The surface covered by this nanobody spanned two helical segments, neighbouring strands and a long loop near the C-terminus of its target, a DUF6998 domain-containing protein from Gammaproteobacteria. It mixed nonpolar side chains with backbone groups available for hydrogen bonding.

Target sequence: MSNVKQIPEKIRKLYDIVNELEAMFPGRHFTPDGHLVGSIGEVLAEYHYGLELFQASVEIHDGKSPCGKLVQVKATQSKSIGLRSEPEHLLVLKILPSGSSEMIYNGPGKIAWAHAGKMQKNGQRALSVTKMRGLMLEIETKHQLPMVAV

Starting nanobody: QVQLQESGGGLVQAGGSLRLSCAASGRTNILTLTGWFRQAPGKEREFVTAISWSGVPTNYADSVKGRFTISRDNAKNTAYLQMNSLKPEDTAVYYCAGAFGFFVLSASDYNYWGQGTQVTVSS

Backbone model:
Amino acid sequence: MSNVKQIPEKIRKLYDIVNELEAMFPGRHFTPDGHLVGSIGEVLAEYHYGLELFQASVEIHDGKSPCGKLVQVKATQSKSIGLRSEPEHLLVLKILPSGSSEMIYNGPGKIAWAHAGKMQKNGQRALSVTKMRGLMLEIETKHQLPMVAV
Amino acid sequence: QVQLQESGGGLVQAGGSLRLSCAASGRTNILTLTGWFRQAPGKEREFVTAISWSGVPTNYADSVKGRFTISRDNAKNTAYLQMNSLKPEDTAVYYCAGAFGFFVLSASDYNYWGQGTQVTVSS
Repeated sequence: MSNVKQIPEKIRKLYDIVNELEAMFPGRHFTPDGHLVGSIGEVLAEYHYGLELFQASVEIHDGKSPCGKLVQVKATQSKSIGLRSEPEHLLVLKILPSGSSEMIYNGPGKIAWAHAGKMQKNGQRALSVTKMRGLMLEIETKHQLPMVAV
Repeated sequence: QVQLQESGGGLVQAGGSLRLSCAASGRTNILTLTGWFRQAPGKEREFVTAISWSGVPTNYADSVKGRFTISRDNAKNTAYLQMNSLKPEDTAVYYCAGAFGFFVLSASDYNYWGQGTQVTVSS
């Protein structure tokens, strides 16, 4: 049985509750972060691209594509991501306030890593959504993960 | 940069069929969806249907469900809208559009647009 089919609906419902709480308490943020936003990105990546997800904290990469590429998944609700190392393949999703998502980057990690900013004190190099969308224009289809049917 | 071009519009009698094509060129790799919208005179542009890059149709507007079918040929970078059992109410300019999102129904969420092709259904 594929629980994967329910993932977008479950994420939308989660964000509905977040938005209700923020409406009830103006000025307080209930936006998912940390563990939760990371896991949301990974399961959306499984839903859209068919990744075989690894156990958390086992690898630099979050999973493996059907064609065998090692994939690091980043999810962002803001204008940038942080990269700690160069992945083989990078998949970046933006999660919108509605719980919907967009593909920002789907391509070689090498290209993204080469264009990331300086190493920061937190051990990450920043890479903006705007920069990634620009890089994505130059990524050939053969270097992208194909979307899958669910 | 992505360029989208529609073709296949024309005049047809009610009950008839047409197939629209949307040929994509340029850097089509950035699109996750290709969609069809339509705009009748004096009305706002409305969603008809969309198909993902992988060939999975999303939703159909209720007014076309069961009569219209979207498909794509990835070798040609072309999406098709097969329109059967056409009604005078289907008369509109039909637009092809491309988007970065996975499930988008609003015209404002589409990033690239074709110039449109006229479909006229006579009674």

Residues are numbered sequentially along each chain, rather than by an antibody scheme. Every structure here was modelled, and every verdict on binding came from a computed score for the interface, not from an experiment.

At the start, the binder's CDR1 lay along target residues M136 to I139, while CDR2 covered T141, M147 and A149 in the target's loop. From CDR3, binder F102 reached into a largely hydrophobic patch that included target H48, Y49, L93 and M147. Each trial mutated the running best and was compared with it.

## Trial 1: F103→L

With F103→L in CDR3, predicted binding was essentially unchanged. The phenylalanine had rested against target Y47 and H48, whereas the smaller leucine only grazed target R12. Binder W53 also gained a contact with target L145. The aromatic ring therefore seemed dispensable, but the starting design remained the running best.

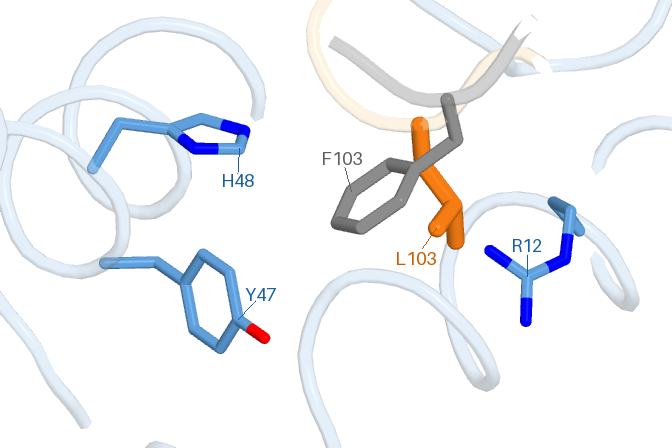
F103→L near target R12, Y47 and H48, with the old side chain gray, the new one orange and target residues blue, as in all the close-ups. The close-ups each come from a single predicted structure, whose polar contacts are dashed; the discussion ignores those that don't recur across predictions.

## Trial 2: V56→I/F100→R/F103→L

The combination V56→I/F100→R/F103→L ranked higher and became the running best. In CDR2, isoleucine extended valine's contact with target A149 to V148. In CDR3, arginine kept the backbone hydrogen bond to target M103 and formed a salt bridge with target E102, although it brought a positive charge near target R133, where phenylalanine had rested. Binder L103 made only glancing contacts. Since F103→L alone had been neutral, the other two mutations were the likelier contributors, but their shares could not be separated.

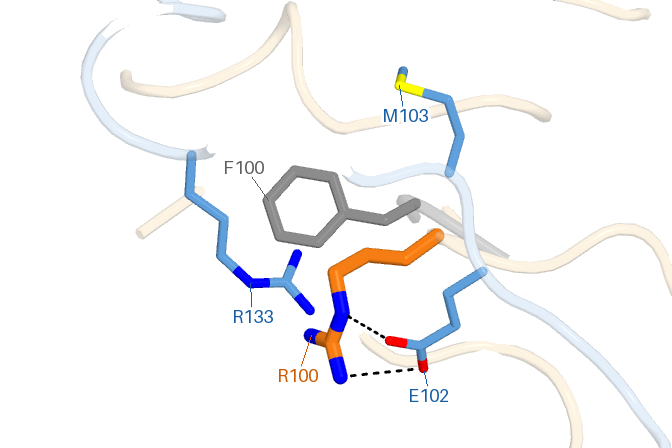
F100→R beside target E102, M103 and R133.

## Trial 3: I56→M

Computed binding went up with I56→M, which was carried forward. The local contacts did not explain this: isoleucine had lain against target V148 and A149, while the flexible methionine merely brushed M147. Elsewhere, binder D109 gained a salt bridge with target R12, but binder W53 lost target Q144 and binder S54 lost its hydrogen bond to the target's M147 backbone.

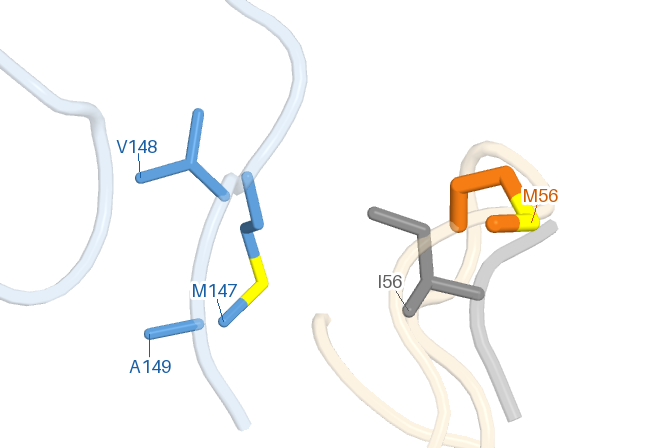
I56→M alongside target M147, V148 and A149.

## Trial 4: I30→N

I30→N in CDR1 was predicted to be severely damaging. The isoleucine had only light contact with target M103 and L137 in the running best, yet the asparagine variant could not be placed reliably on the target. A polar amide may have suited these greasy neighbours poorly, or the isoleucine may have supported the shape of CDR1.

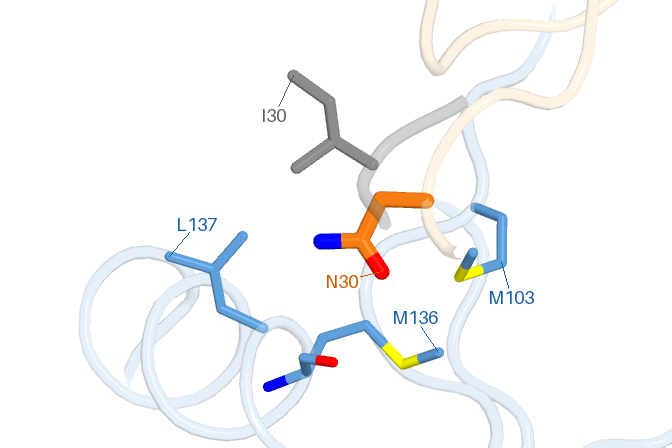
I30→N near target M103, M136 and L137.

## Trial 5: S52→N

The CDR2 mutation S52→N ranked far lower. Serine had sat against target M147, and with asparagine the modelling produced no trustworthy complex. Both residues are polar, so the extra bulk was a plausible cause, though no new contacts were available to confirm it.

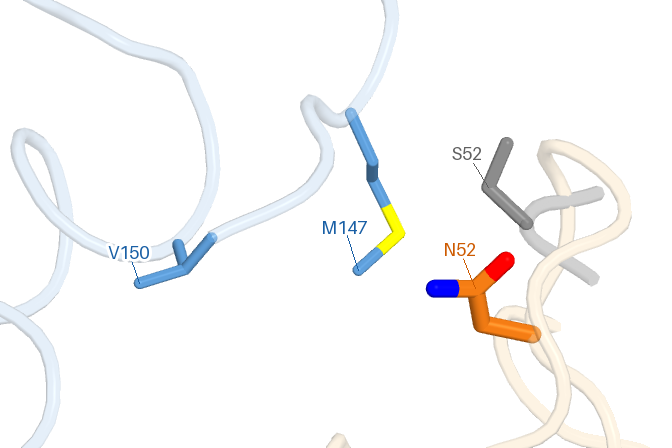
S52→N next to target M147 and V150.

## Trial 6: S54→R/F102→W/L103→A

Predicted binding was sharply reduced by S54→R/F102→W/L103→A, and the binder's position became uncertain. Beforehand, binder S54 had skimmed target P146 and M147, F102 had filled the hydrophobic patch, and L103 had touched target P8, R12 and S100. Two side chains grew considerably while the third shrank, so crowding and lost contact were both possible, and no single mutation could be blamed.

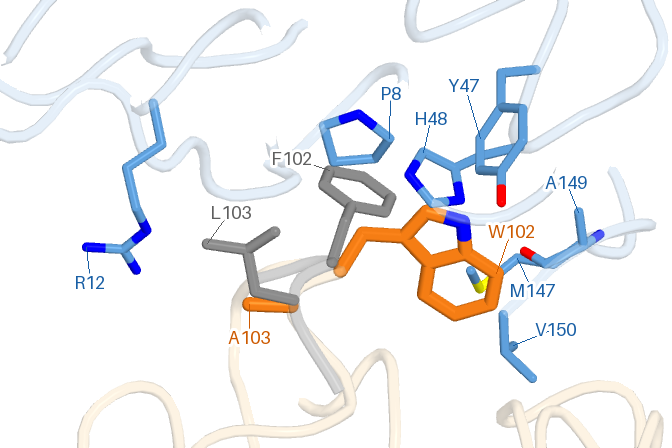
F102→W/L103→A, laid onto the earlier design's pose, with target P8, R12, Y47, H48, M147, A149 and V150.

## Trial 7: M56→I/A99→T

M56→I/A99→T was far superior by the score and took over as the running best. The restored isoleucine again met target V148 and A149, while neither alanine nor threonine at CDR3 position 99 touched the target consistently. In CDR1, R27 gained a salt bridge to target E138 and a hydrogen bond to the L137 backbone, and N29 gained a backbone hydrogen bond to target Q144. Binder R100 lost its salt bridge with target E102.

This design differed from the lower-ranked one of trial 2 only by A99→T. That pointed to the threonine, perhaps acting indirectly through loop shape.

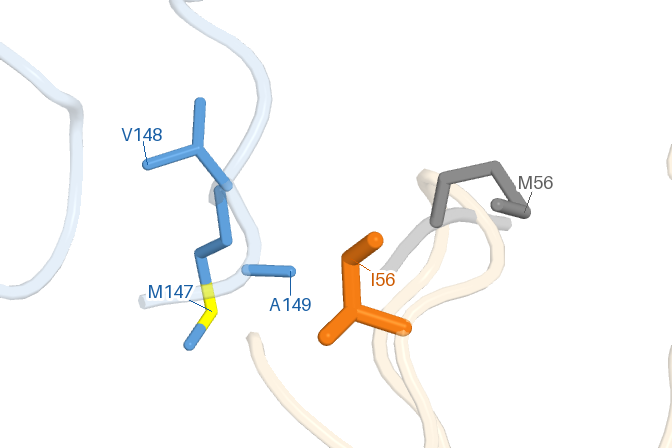
M56→I alongside target M147, V148 and A149.

## Trial 8: T32→L

Computed binding went down steeply with T32→L in CDR1. Threonine had contacted target M103, whereas leucine met target M147 instead. One methionine partner replaced another, so the contacts alone did not account for the size of the drop. The longer side chain may have fitted poorly between the two proteins.

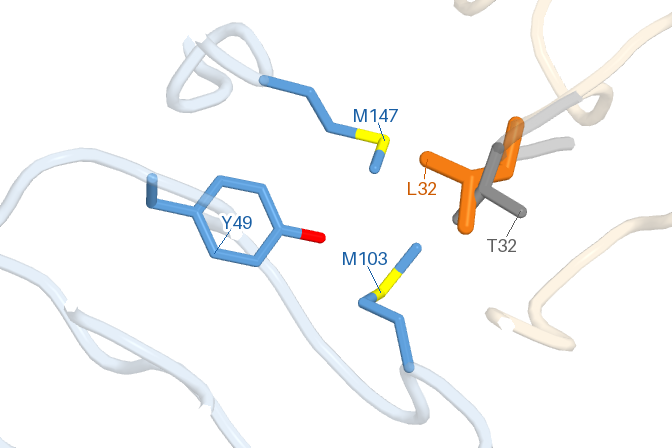
T32→L among target Y49, M103 and M147.

## Trial 9: S54→Y/I56→H/F102→L

The variant S54→Y/I56→H/F102→L ranked lower. Binder Y54 touched target T141, P146 and M147 but lacked serine's hydrogen bond to the M147 backbone. H56 kept isoleucine's partners, and L102 kept all of phenylalanine's except target M103. Nearby, binder S52 lost target M147, and W53 lost target Q144 and L145. These losses suggested a disturbed CDR2, without isolating the mutation responsible.

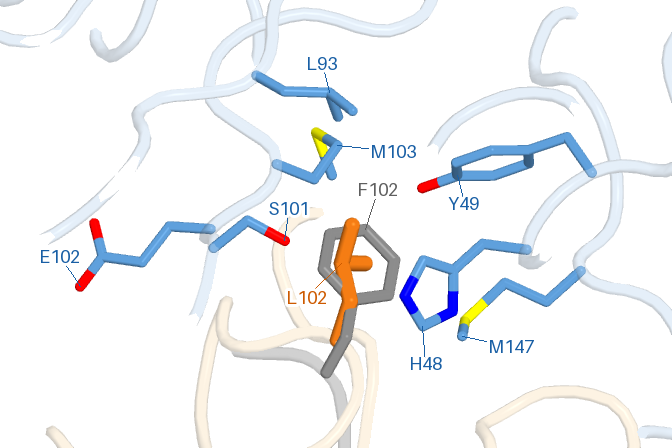
F102→L among target H48, Y49, L93, S101, E102, M103 and M147.

## Trial 10: R27→H/F102→L

R27→H/F102→L was predicted to be advantageous, and both mutations were kept. In CDR1, histidine stayed against target L137 but gave up arginine's hydrogen bond there and its salt bridge with E138. Binder L102 retained target H48, Y49, L93 and M147 and the backbone hydrogen bond with target S101, while losing target E102 and M103. Binder L103 also drew away from target Y47 and H48. Leucine's nonpolar character suited the patch, but the shrinking set of contacts did not explain the gain, and neither mutation could take sole credit.

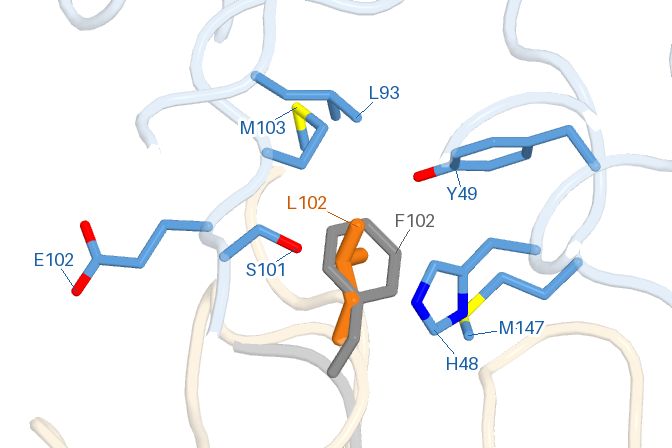
F102→L with the surrounding target residues H48, Y49, L93, S101, E102, M103 and M147.

## Trial 11: S52→F/I56→S/L103→F

By the score, S52→F/I56→S/L103→F was greatly inferior. Binder F52 spread from target M147 onto V148 and A149, the pair that I56 had covered, while S56 made no lasting contact. Binder F103 touched target P8, as leucine had. Meanwhile, binder W53 lost target T141, Q144 and L145. A bulky residue at 52 might have displaced the tryptophan, although the loss of isoleucine could also have mattered.

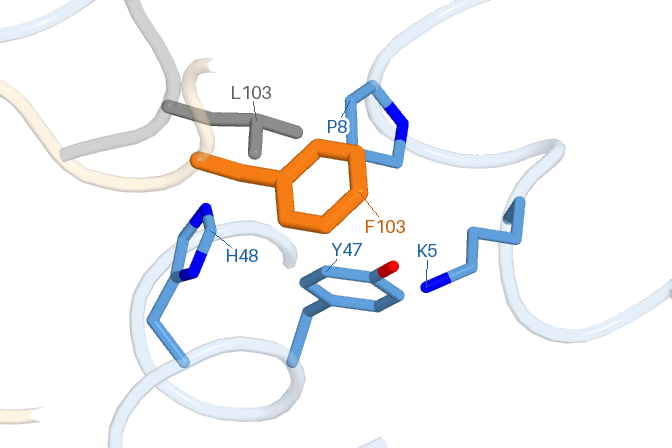
L103→F near target K5, P8, Y47 and H48.

## Trial 12: S54→Y

On its own, S54→Y greatly reduced predicted binding. Tyrosine kept the contact with target P146 but lost serine's hydrogen bond to the M147 backbone, and binder W53 again parted from target Q144 and L145. The same losses had appeared in trial 9, supporting the inference that a small hydrogen-bonding residue at 54 let CDR2 sit close to the target's loop.

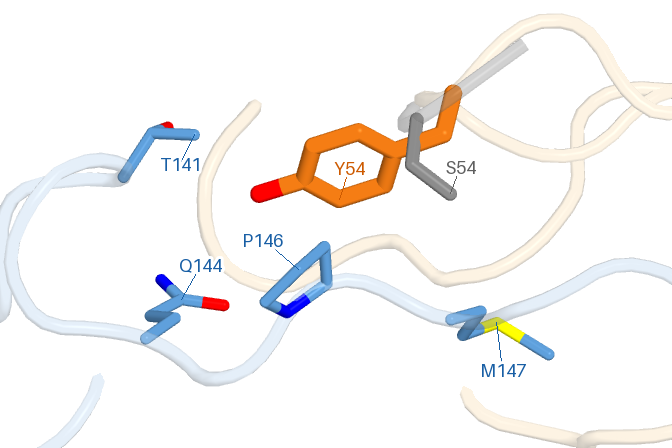
S54→Y beside target T141, Q144, P146 and M147.

## Trial 13: N29→G/S52→D

The pair N29→G/S52→D ranked much lower. In CDR1, asparagine had hydrogen-bonded to the backbone of target M136, L137 and I139. Glycine, having no side chain, kept only the backbone hydrogen bond to target Q144. Binder D52 still touched target M147 but placed a charge against that nonpolar residue, and binder L102 lost target Y49. Either the missing hydrogen bonds or the new charge could have been costly.

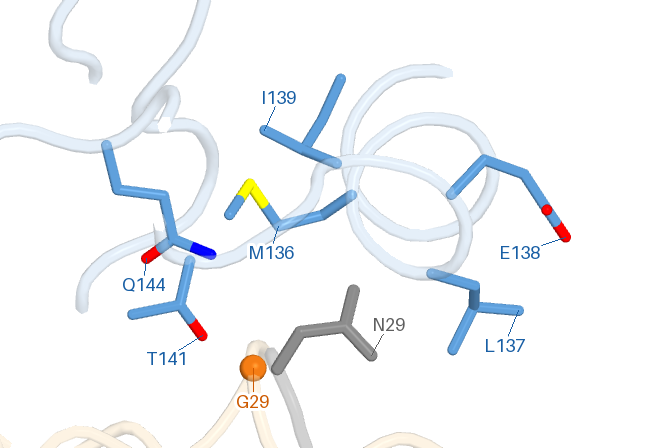
N29→G facing target M136, L137, E138, I139, T141 and Q144.

## Trial 14: W53→Y/G101→D

With W53→Y/G101→D, computed binding went down. Tryptophan had covered target T141, Q144, L145 and P146. The smaller tyrosine kept T141 and P146, reached M147 and hydrogen-bonded to the L145 backbone, but lost Q144. In CDR3, glycine had hardly met the target, whereas aspartate put a negative charge near target E102. Binder R100 regained its salt bridge to that glutamate, but charge repulsion, the smaller ring or both may have outweighed it.

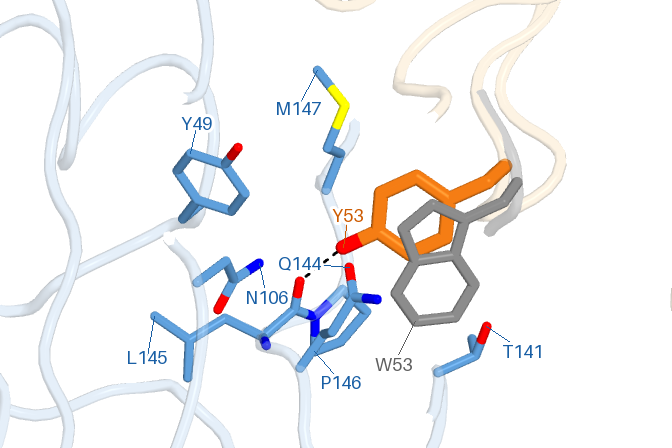
W53→Y among target Y49, N106, T141, Q144, L145, P146 and M147.

## Trial 15: L33→G

L33→G in CDR1 was predicted to be highly damaging. Leucine had made only slight contact with target M147, and glycine made no steady contact at all. The wider effect was in CDR2, where S52 lost target M147 and W53 lost target T141 and Q144, although S54 gained contact with M147. The leucine probably helped to brace the neighbouring loop.

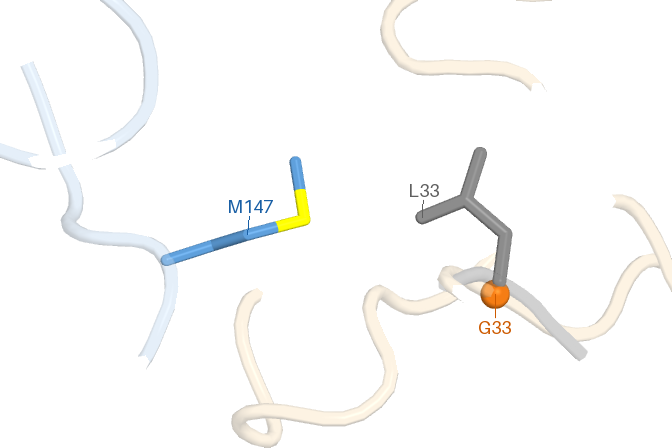
L33→G near target M147.

## Trial 16: R100→Y/L102→Y

The CDR3 pair R100→Y/L102→Y was predicted to be tolerated, ranking about level with the running best, which stayed in place. Binder Y100 lay against target E102 and R133, removing the like-charge pairing with R133. Binder Y102 added target E102 and M103 to leucine's contacts and hydrogen-bonded to target Y49. Both positions kept their backbone hydrogen bonds. The added contacts brought no clear gain, but the site evidently had room for these rings.

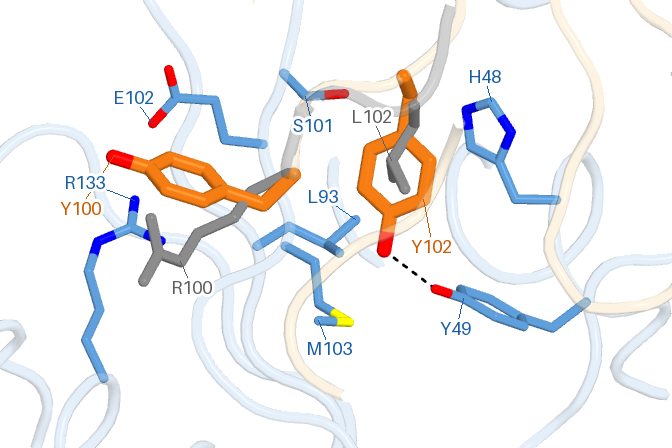
R100→Y/L102→Y with target H48, Y49, L93, S101, E102, M103 and R133.

## Trial 17: L102→F/D109→E

Predicted binding was reduced with L102→F/D109→E. Phenylalanine reached target E102 and M103 but lost the backbone hydrogen bond with target S101. Further along CDR3, aspartate had grazed target L96, and glutamate grazed both L96 and S100. The lost hydrogen bond offered a better explanation than ring size, since tyrosine at 102 had kept that bond and been tolerated. An effect of D109→E could not be excluded.

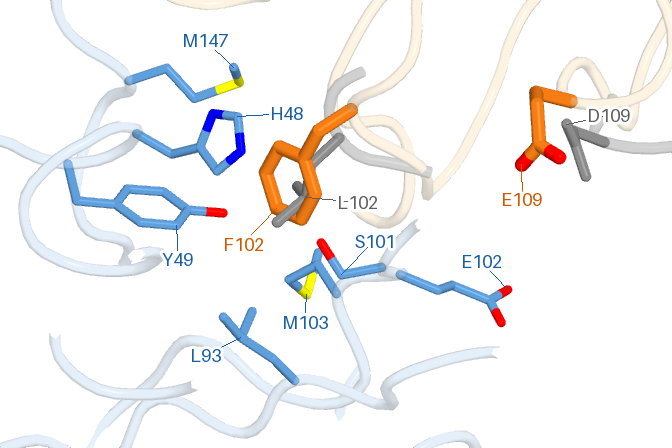
L102→F among target H48, Y49, L93, S101, E102, M103 and M147.

## The resulting design

The best design overall came from trial 10 and carried R27→H/V56→I/A99→T/F100→R/F102→L/F103→L. It ranked far higher than the start, and its interface was predicted with confidence.

Final nanobody: QVQLQESGGGLVQAGGSLRLSCAASGHTNILTLTGWFRQAPGKEREFVTAISWSGIPTNYADSVKGRFTISRDNAKNTAYLQMNSLKPEDTAVYYCAGTRGLLVLSASDYNYWGQGTQVTVSS

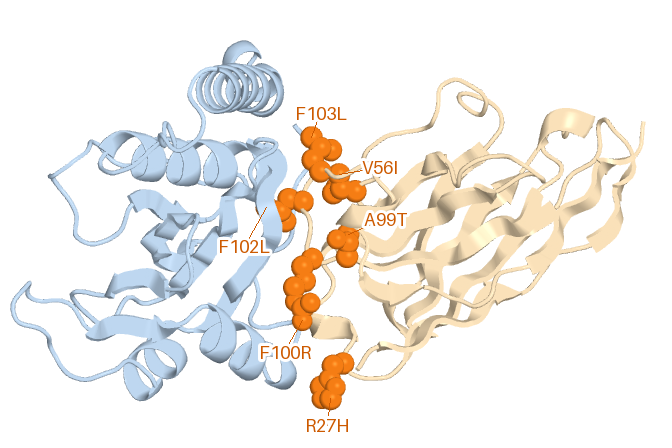
The whole final complex, with the target pale blue, the binder pale orange and side chains that differ from the start as orange spheres.

## What this target favored

In CDR1, the predictions favored asparagine at 29 to hydrogen-bond with the target's backbone, nonpolar isoleucine at 30 beside target M136 and L137, compact threonine at 32 and a supporting leucine at 33. The salt bridge from position 27 was dispensable.

In CDR2, they favored small serines at 52 and 54 around a broad tryptophan at 53, lying close against the target's loop from T141 to M147. Position 56 did well with a hydrophobic isoleucine or methionine.

In CDR3, they favored threonine at 99 and backbone hydrogen bonds from binder positions 100 and 102 to target M103 and S101. Leucine at 102 suited the hydrophobic patch, tyrosines at 100 and 102 were tolerated together, and position 103 needed no aromatic ring.

The predictions argued most clearly against asparagine at 30, glycine at 33 and larger side chains at 32, 52 or 54. Less certainly, because these came with other mutations, they disfavored glycine at 29, tryptophan at 102 and an acidic residue near target E102.